Biochemist: The target is a Type II toxin-antitoxin system RelE/ParE family toxin: MRIFKNAWFERFARKQKIRDEMLREAVRRAERGLIDADLGGGVIKQRVARPGQGRAGGYRTLILYCQRHRAFFVYGFAKNQQANISDEEEAAFKKAARHVLKLTDEQLYALILKGQFSEVEHDGETVS

The starting nanobody, numbered sequentially along its chain, is: EVQLVESGGGLVQAGGFLRLSCELRGSTSSTYPYAWFRQAPGKEREFVAGMLTDNLYIEFVKGRFTISRDNAKSTVYLQMSSLKPEDTAIYFCARGGDRGGLSRASAYDYWGRGTQVTVSS

Predicted complex (target, then binder):
Amino acid sequence: MRIFKNAWFERFARKQKIRDEMLREAVRRAERGLIDADLGGGVIKQRVARPGQGRAGGYRTLILYCQRHRAFFVYGFAKNQQANISDEEEAAFKKAARHVLKLTDEQLYALILKGQFSEVEHDGETVS
Amino acid sequence: EVQLVESGGGLVQAGGFLRLSCELRGSTSSTYPYAWFRQAPGKEREFVAGMLTDNLYIEFVKGRFTISRDNAKSTVYLQMSSLKPEDTAIYFCARGGDRGGLSRASAYDYWGRGTQVTVSS
């Protein structure tokens, strides 16, 4: 499983002090079938806990998700900033998922070089 | 300093088309969200279309209005087609930041002065 952020989410995560560890944990839950909301079309919502706030007080994130392959964090908000996404926003995320989840490795690499995506590093393989 | 300069407004007949331009000056990156809003007389400013990144955009008036960006010209466009008299308004270009609520005006930090679009029957 490879995990990415788009450029907007990179800045959002930095400003909100959302660490990559929290993103890896959200995706690990999704990989186990623990998805907070499945919007269809490869779009899921996952909560990301804030330090000291617990999961209920955390952020809502939108992920373009293909199980066992790739996850792209593309949007996020705190509940006090936005109650939910609009139908127009949901349609836009589904449209993005149709394109982004079909990117070849070469196409994705080119977008990373242009700064449109960044990769969340694995925390290393566990060797026992 | 960030500045947004709209152009391309004017008078057009119903069923026509128009392309609005928003020249981006200052610290302008394709990684910032951009949007078009409009405001008709006596009404609230409303979201028209937005672009979170080059690969993710939100369109309110689906199928008739399309947002795009030309990075080489540092310009954001609104392509308007099948225009109707109810599309008459001042159209504003805006740049957002890192906050959610991208269909809301409060998510946007920088605004142009607007360009008038008038659609006659």

All structures and binding effects here are predicted by computation, not measured.

What happens when the binder's threonine 31 goes to lysine and leucine 52 to proline?

Structural biologist: Thr31 in CDR1 touches target Ala7 and hydrogen-bonds to Arg11, while Leu52 in CDR2 rests against target Trp8 and Tyr75. The modelled interaction gets far weaker, with no reliable placement of the binder. Lysine may repel Arg11, or proline may distort CDR2; their effects can't be separated.

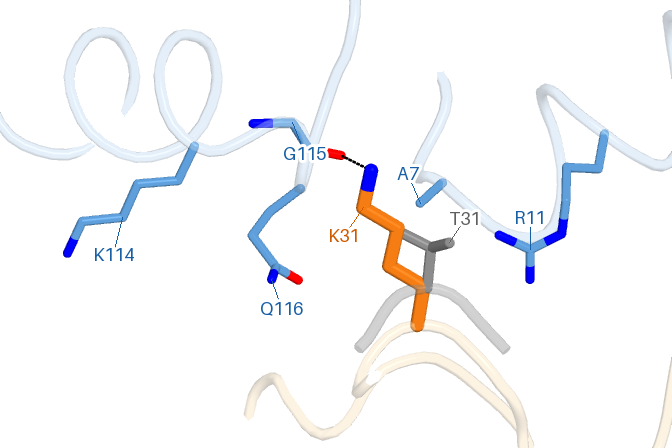
Threonine 31 to lysine, with the old side chain gray, the new one orange, and target residues including Ala7, Arg11 and Gln116 blue. Throughout, dashed lines are the polar contacts of just the one model drawn; the text counts only contacts that most of the models share.

Biochemist: What about leucine 102 to asparagine?

Structural biologist: This CDR3 leucine lies against target Tyr75 and makes a backbone hydrogen bond to it. The modelled interface deteriorates sharply, and the binder's position becomes uncertain. A polar amide probably suits that aromatic surface poorly.

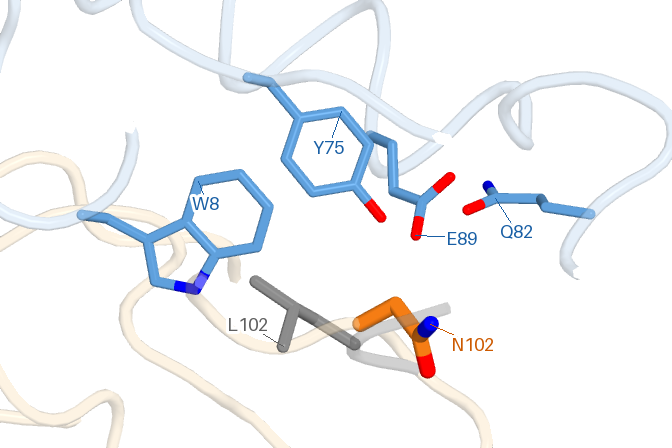
Leucine 102 to asparagine, overlaid on the earlier pose beside target Trp8 and Tyr75.

Biochemist: And aspartate 98 to glutamate?

Structural biologist: Asp98 in CDR3 contacts target Arg11, Phe12 and Lys15. The modelled interaction is essentially unchanged, so the starting design remains the current lead. Glutamate keeps both basic neighbours but loses Phe12, and binder Ser30 loses its hydrogen bond to target Gln116. Extra length with the same charge apparently adds little.

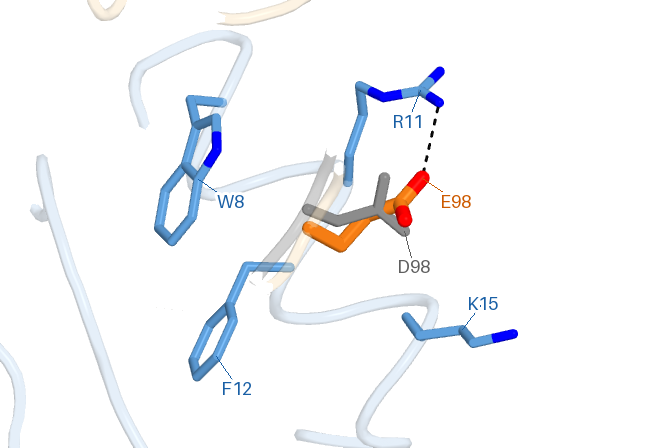
Aspartate 98 to glutamate near target Arg11, Phe12 and Lys15.

Biochemist: How about serine 30 to asparagine with threonine 53 to valine?

Structural biologist: Ser30 in CDR1 hydrogen-bonds to target Gln116, and Thr53 in CDR2 grazes target Asn6, Trp8 and Gln116. The modelled interface holds about steady, and neither change is kept. Both new residues preserve those contacts, plausibly because asparagine is still polar and valine matches threonine's shape. Binder Leu56 gains contact with target Asn6, while binder Ile58 loses target Glu89.

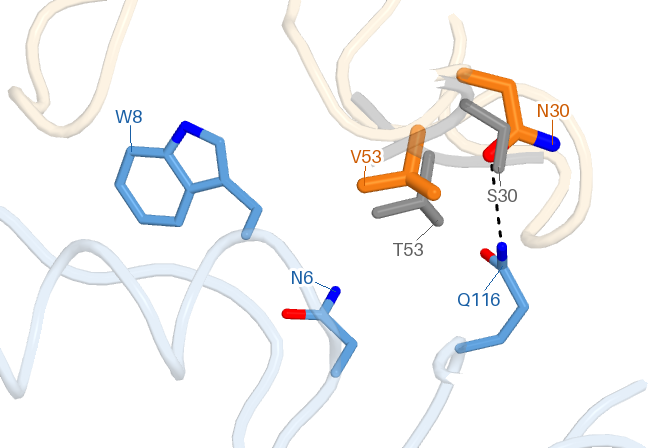
Serine 30 to asparagine and threonine 53 to valine, with target Asn6, Trp8 and Gln116.

Biochemist: What does leucine 52 to lysine do?

Structural biologist: It replaces the leucine against target Trp8 and Tyr75, and the modelled interaction becomes much weaker. No dependable complex emerges. Burying a charge beside those rings is probably costly.

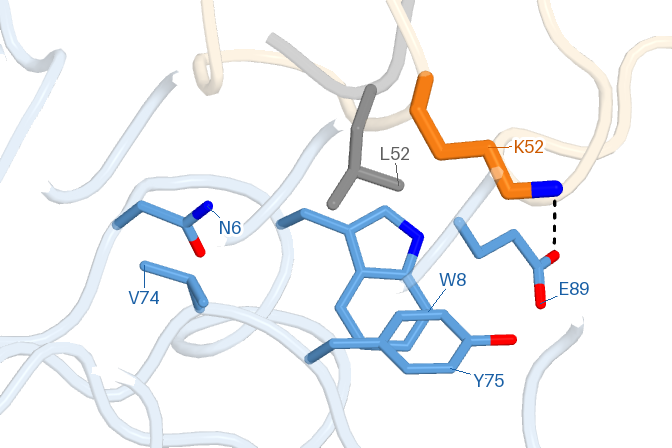
Leucine 52 to lysine near target Trp8, Tyr75 and Glu89.

Biochemist: And isoleucine 58 to histidine with glycine 100 to histidine?

Structural biologist: Ile58 in CDR2 sits against Glu88, Glu89 and Ala92 on a target helix. Gly100 in CDR3 skims target Trp8, Tyr75 through Phe77, Gln81 and Gln82. In this mutant the modelled interface deteriorates. His58 only brushes Ala92, while His100 contacts Phe77 and hydrogen-bonds to Gln81. Binder Leu52 loses its packing with target Tyr75, and binder Leu102 and Arg104 lose hydrogen bonds. Poorer helix packing or a crowded CDR3 could be responsible.

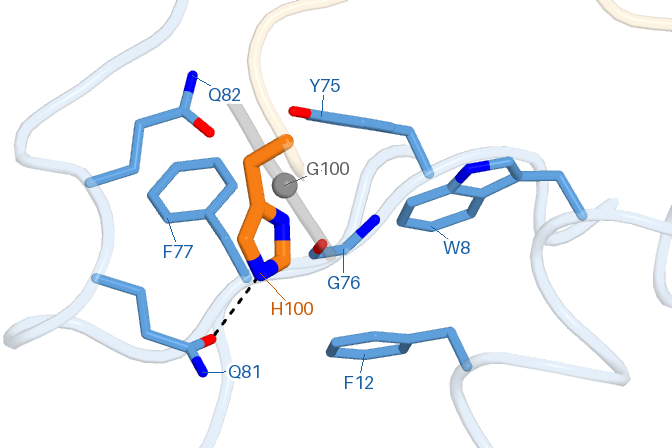
Glycine 100 to histidine beside target Tyr75, Phe77 and Gln81.

Biochemist: What comes of tyrosine 57 to threonine?

Structural biologist: Tyr57 in CDR2 has only a glancing contact with target Ala92. The modelled interaction gets stronger, making this mutant the current lead. Threonine lightly touches target Ala92 and Lys95. Binder Thr53 gains contact with target Asn6, but binder Leu102 loses its backbone hydrogen bond. These contacts don't clearly explain the gain.

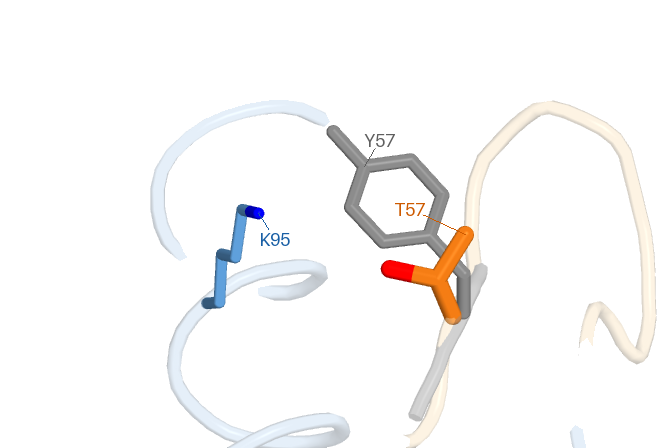
Tyrosine 57 to threonine beside target Lys95.

Biochemist: What about aspartate 98 to tryptophan with leucine 102 to valine?

Structural biologist: In the current lead, Asp98 touches target Arg11 and Lys15, and Leu102 touches target Tyr75. The modelled interface improves, and both changes carry forward. Trp98 adds target Trp8 and Phe12 to its contacts. Val102 reaches both Trp8 and Tyr75 and restores the backbone hydrogen bond. Binder Gly100 gains a backbone hydrogen bond to target Gln81, though binder Thr31, Tyr32 and Thr53 each lose some packing. Fuller coverage of the aromatic patch probably helps, but neither change can be credited alone.

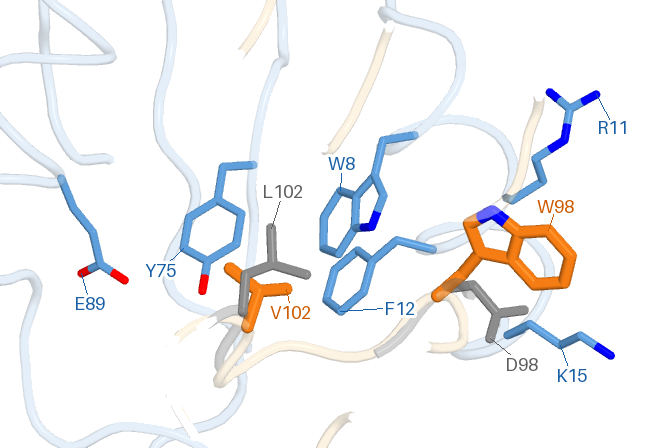
Aspartate 98 to tryptophan and leucine 102 to valine, with target Trp8, Arg11, Phe12 and Tyr75.

Biochemist: How does asparagine 55 to glutamate fare?

Structural biologist: Asn55 in CDR2 just reaches target Leu111 and Gln116. The modelled interaction is far weaker than the current lead's, with no trustworthy arrangement of the two proteins. A charge may be unwelcome near the nonpolar Leu111.

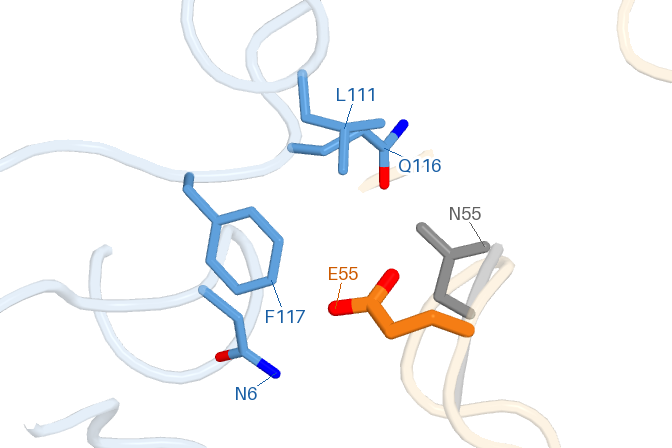
Asparagine 55 to glutamate near target Leu111, Gln116 and Phe117.

Biochemist: And leucine 52 to alanine?

Structural biologist: That shortens the side chain touching target Trp8 and Tyr75. The modelled interface deteriorates severely, leaving the new contacts uncertain. Alanine is nonpolar too, so this position seems to need leucine's bulk as well.

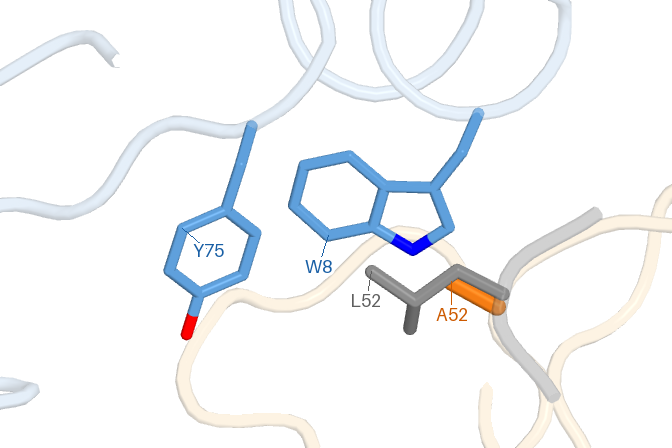
Leucine 52 to alanine, overlaid on the earlier pose beside target Trp8 and Tyr75.

Biochemist: What happens with threonine 53 to leucine?

Structural biologist: In the current lead, Thr53 nestles against target Ala7 and Trp8. The modelled interaction gets much weaker, and the binder can't be placed reliably. Valine is tolerated in the earlier double mutant, so size or shape is a likelier problem than the missing hydroxyl.

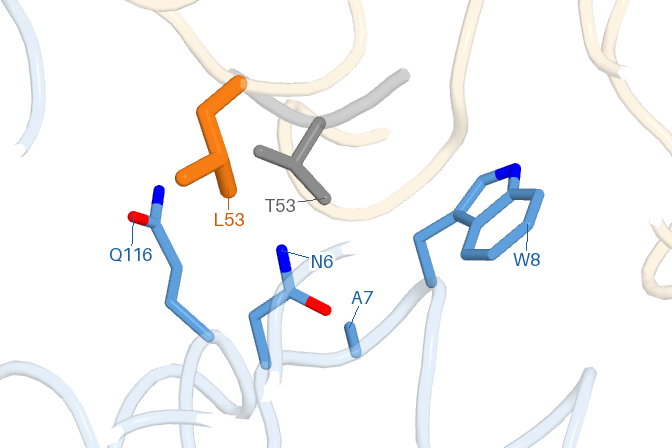
Threonine 53 to leucine near target Asn6, Ala7 and Trp8.

Biochemist: And threonine 53 to phenylalanine?

Structural biologist: Starting from the same contacts with target Ala7 and Trp8, the modelled interface deteriorates greatly. Again there is no convincing complex, which suggests too little room for a large side chain.

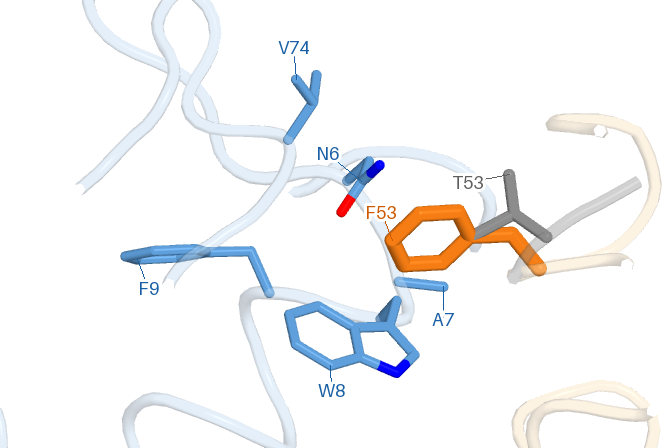
Threonine 53 to phenylalanine, overlaid on the earlier pose near target Asn6, Ala7 and Trp8.

Biochemist: What does aspartate 54 to threonine do?

Structural biologist: Asp54 in CDR2 only grazes target Gln116, yet the modelled interaction becomes far weaker. Threonine grazes the same residue, so the contacts offer no explanation. Aspartate might support the loop's shape.

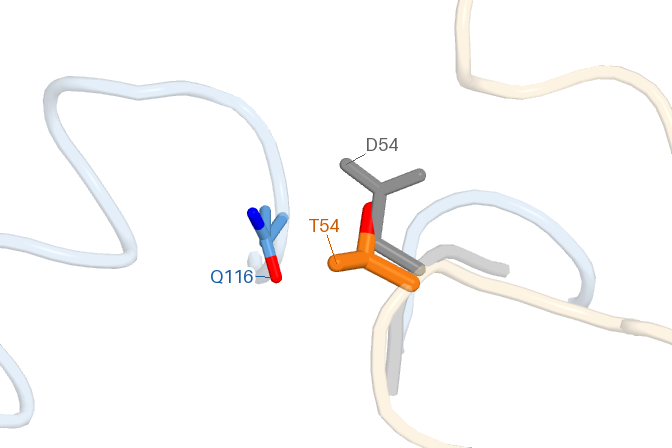
Aspartate 54 to threonine beside target Gln116.

Biochemist: How about leucine 52 to tyrosine with arginine 99 to leucine?

Structural biologist: Leu52 leans on target Trp8 and Tyr75, while Arg99 in CDR3 brushes target Trp8, Phe12, Gln16 and Gln81. The modelled interface deteriorates drastically, with no credible binding geometry. Tyrosine may overfill leucine's space, although the change at 99 could contribute.

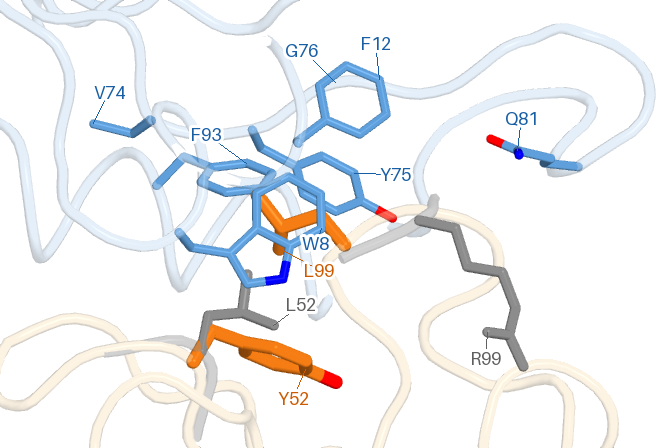
Leucine 52 to tyrosine and arginine 99 to leucine, overlaid on the earlier pose near target Trp8, Phe12 and Tyr75.

Biochemist: And glycine 100 to serine?

Structural biologist: The backbone of Gly100 hydrogen-bonds to target Gln81. With serine the modelled interaction gets stronger, and the change is kept. Ser100 instead hydrogen-bonds to the backbone of target Gly76 and rests against Phe77. Binder Asp54 gains packing and a backbone hydrogen bond with target Gln116, while binder Val102 loses its backbone hydrogen bond. A small polar side chain seems to fit along this target strand, where histidine may be too bulky.

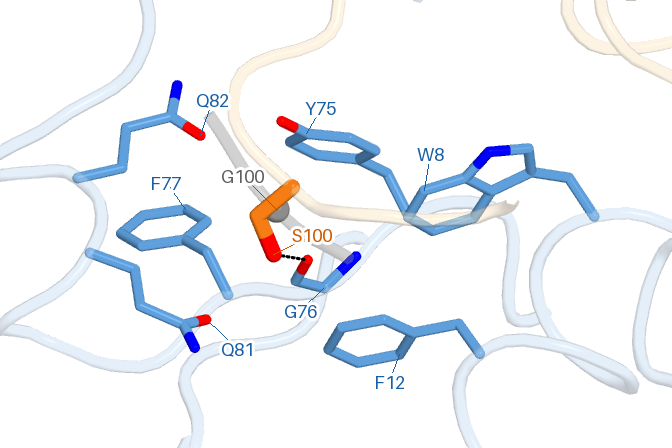
Glycine 100 to serine beside target Gly76, Phe77 and Gln81.

Biochemist: Which design comes out best overall?

Structural biologist: The one combining tyrosine 57 to threonine, aspartate 98 to tryptophan, glycine 100 to serine and leucine 102 to valine. Its modelled interaction is far stronger than the starting design's, and its interface is predicted with confidence.

Its sequence is: EVQLVESGGGLVQAGGFLRLSCELRGSTSSTYPYAWFRQAPGKEREFVAGMLTDNLTIEFVKGRFTISRDNAKSTVYLQMSSLKPEDTAIYFCARGGWRSGVSRASAYDYWGRGTQVTVSS

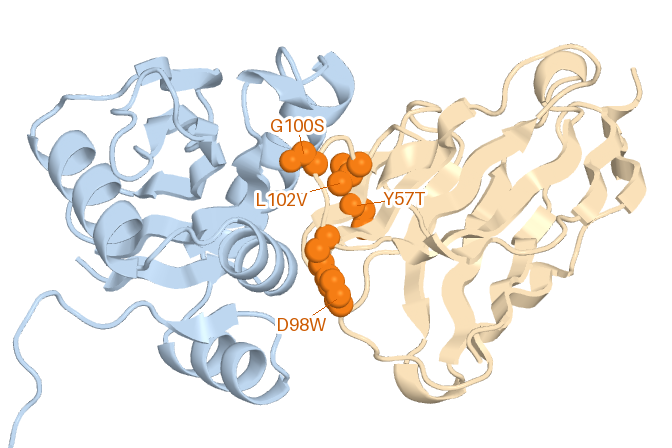
The whole final complex, with the target pale blue, the binder pale orange and the changed side chains as orange spheres.

Biochemist: So what does this target want from a binder?

Structural biologist: The predictions favor nonpolar cover for target Trp8 and Tyr75. Binder Leu52 and Val102 touch both, while Pro33 and Trp98 add to the cover of Trp8. Binder Leu56, Ile58 and Phe60 lay hydrophobic side chains along the target helix from Glu88 to Phe93.

Polar contacts surround this core. Binder Asp54, Asn55 and Ser103 hydrogen-bond to target Gln116, His99 and Glu89 respectively, and binder Glu59 forms a salt bridge with target Lys95. Binder Ser100 and the Gly101 backbone hold the target strand at Gly76 and Tyr75.

In the binder, the predictions favor leucine at 52, a compact residue at 53, aspartate at 54, asparagine at 55, threonine at 57, serine at 100, and tryptophan at 98 paired with valine at 102. They argue against shrinking or charging position 52, enlarging 53, or putting a polar amide at 102. They also warn against treating light contact as freedom to substitute, since threonine at 54 and glutamate at 55 each make the modelled interaction far weaker.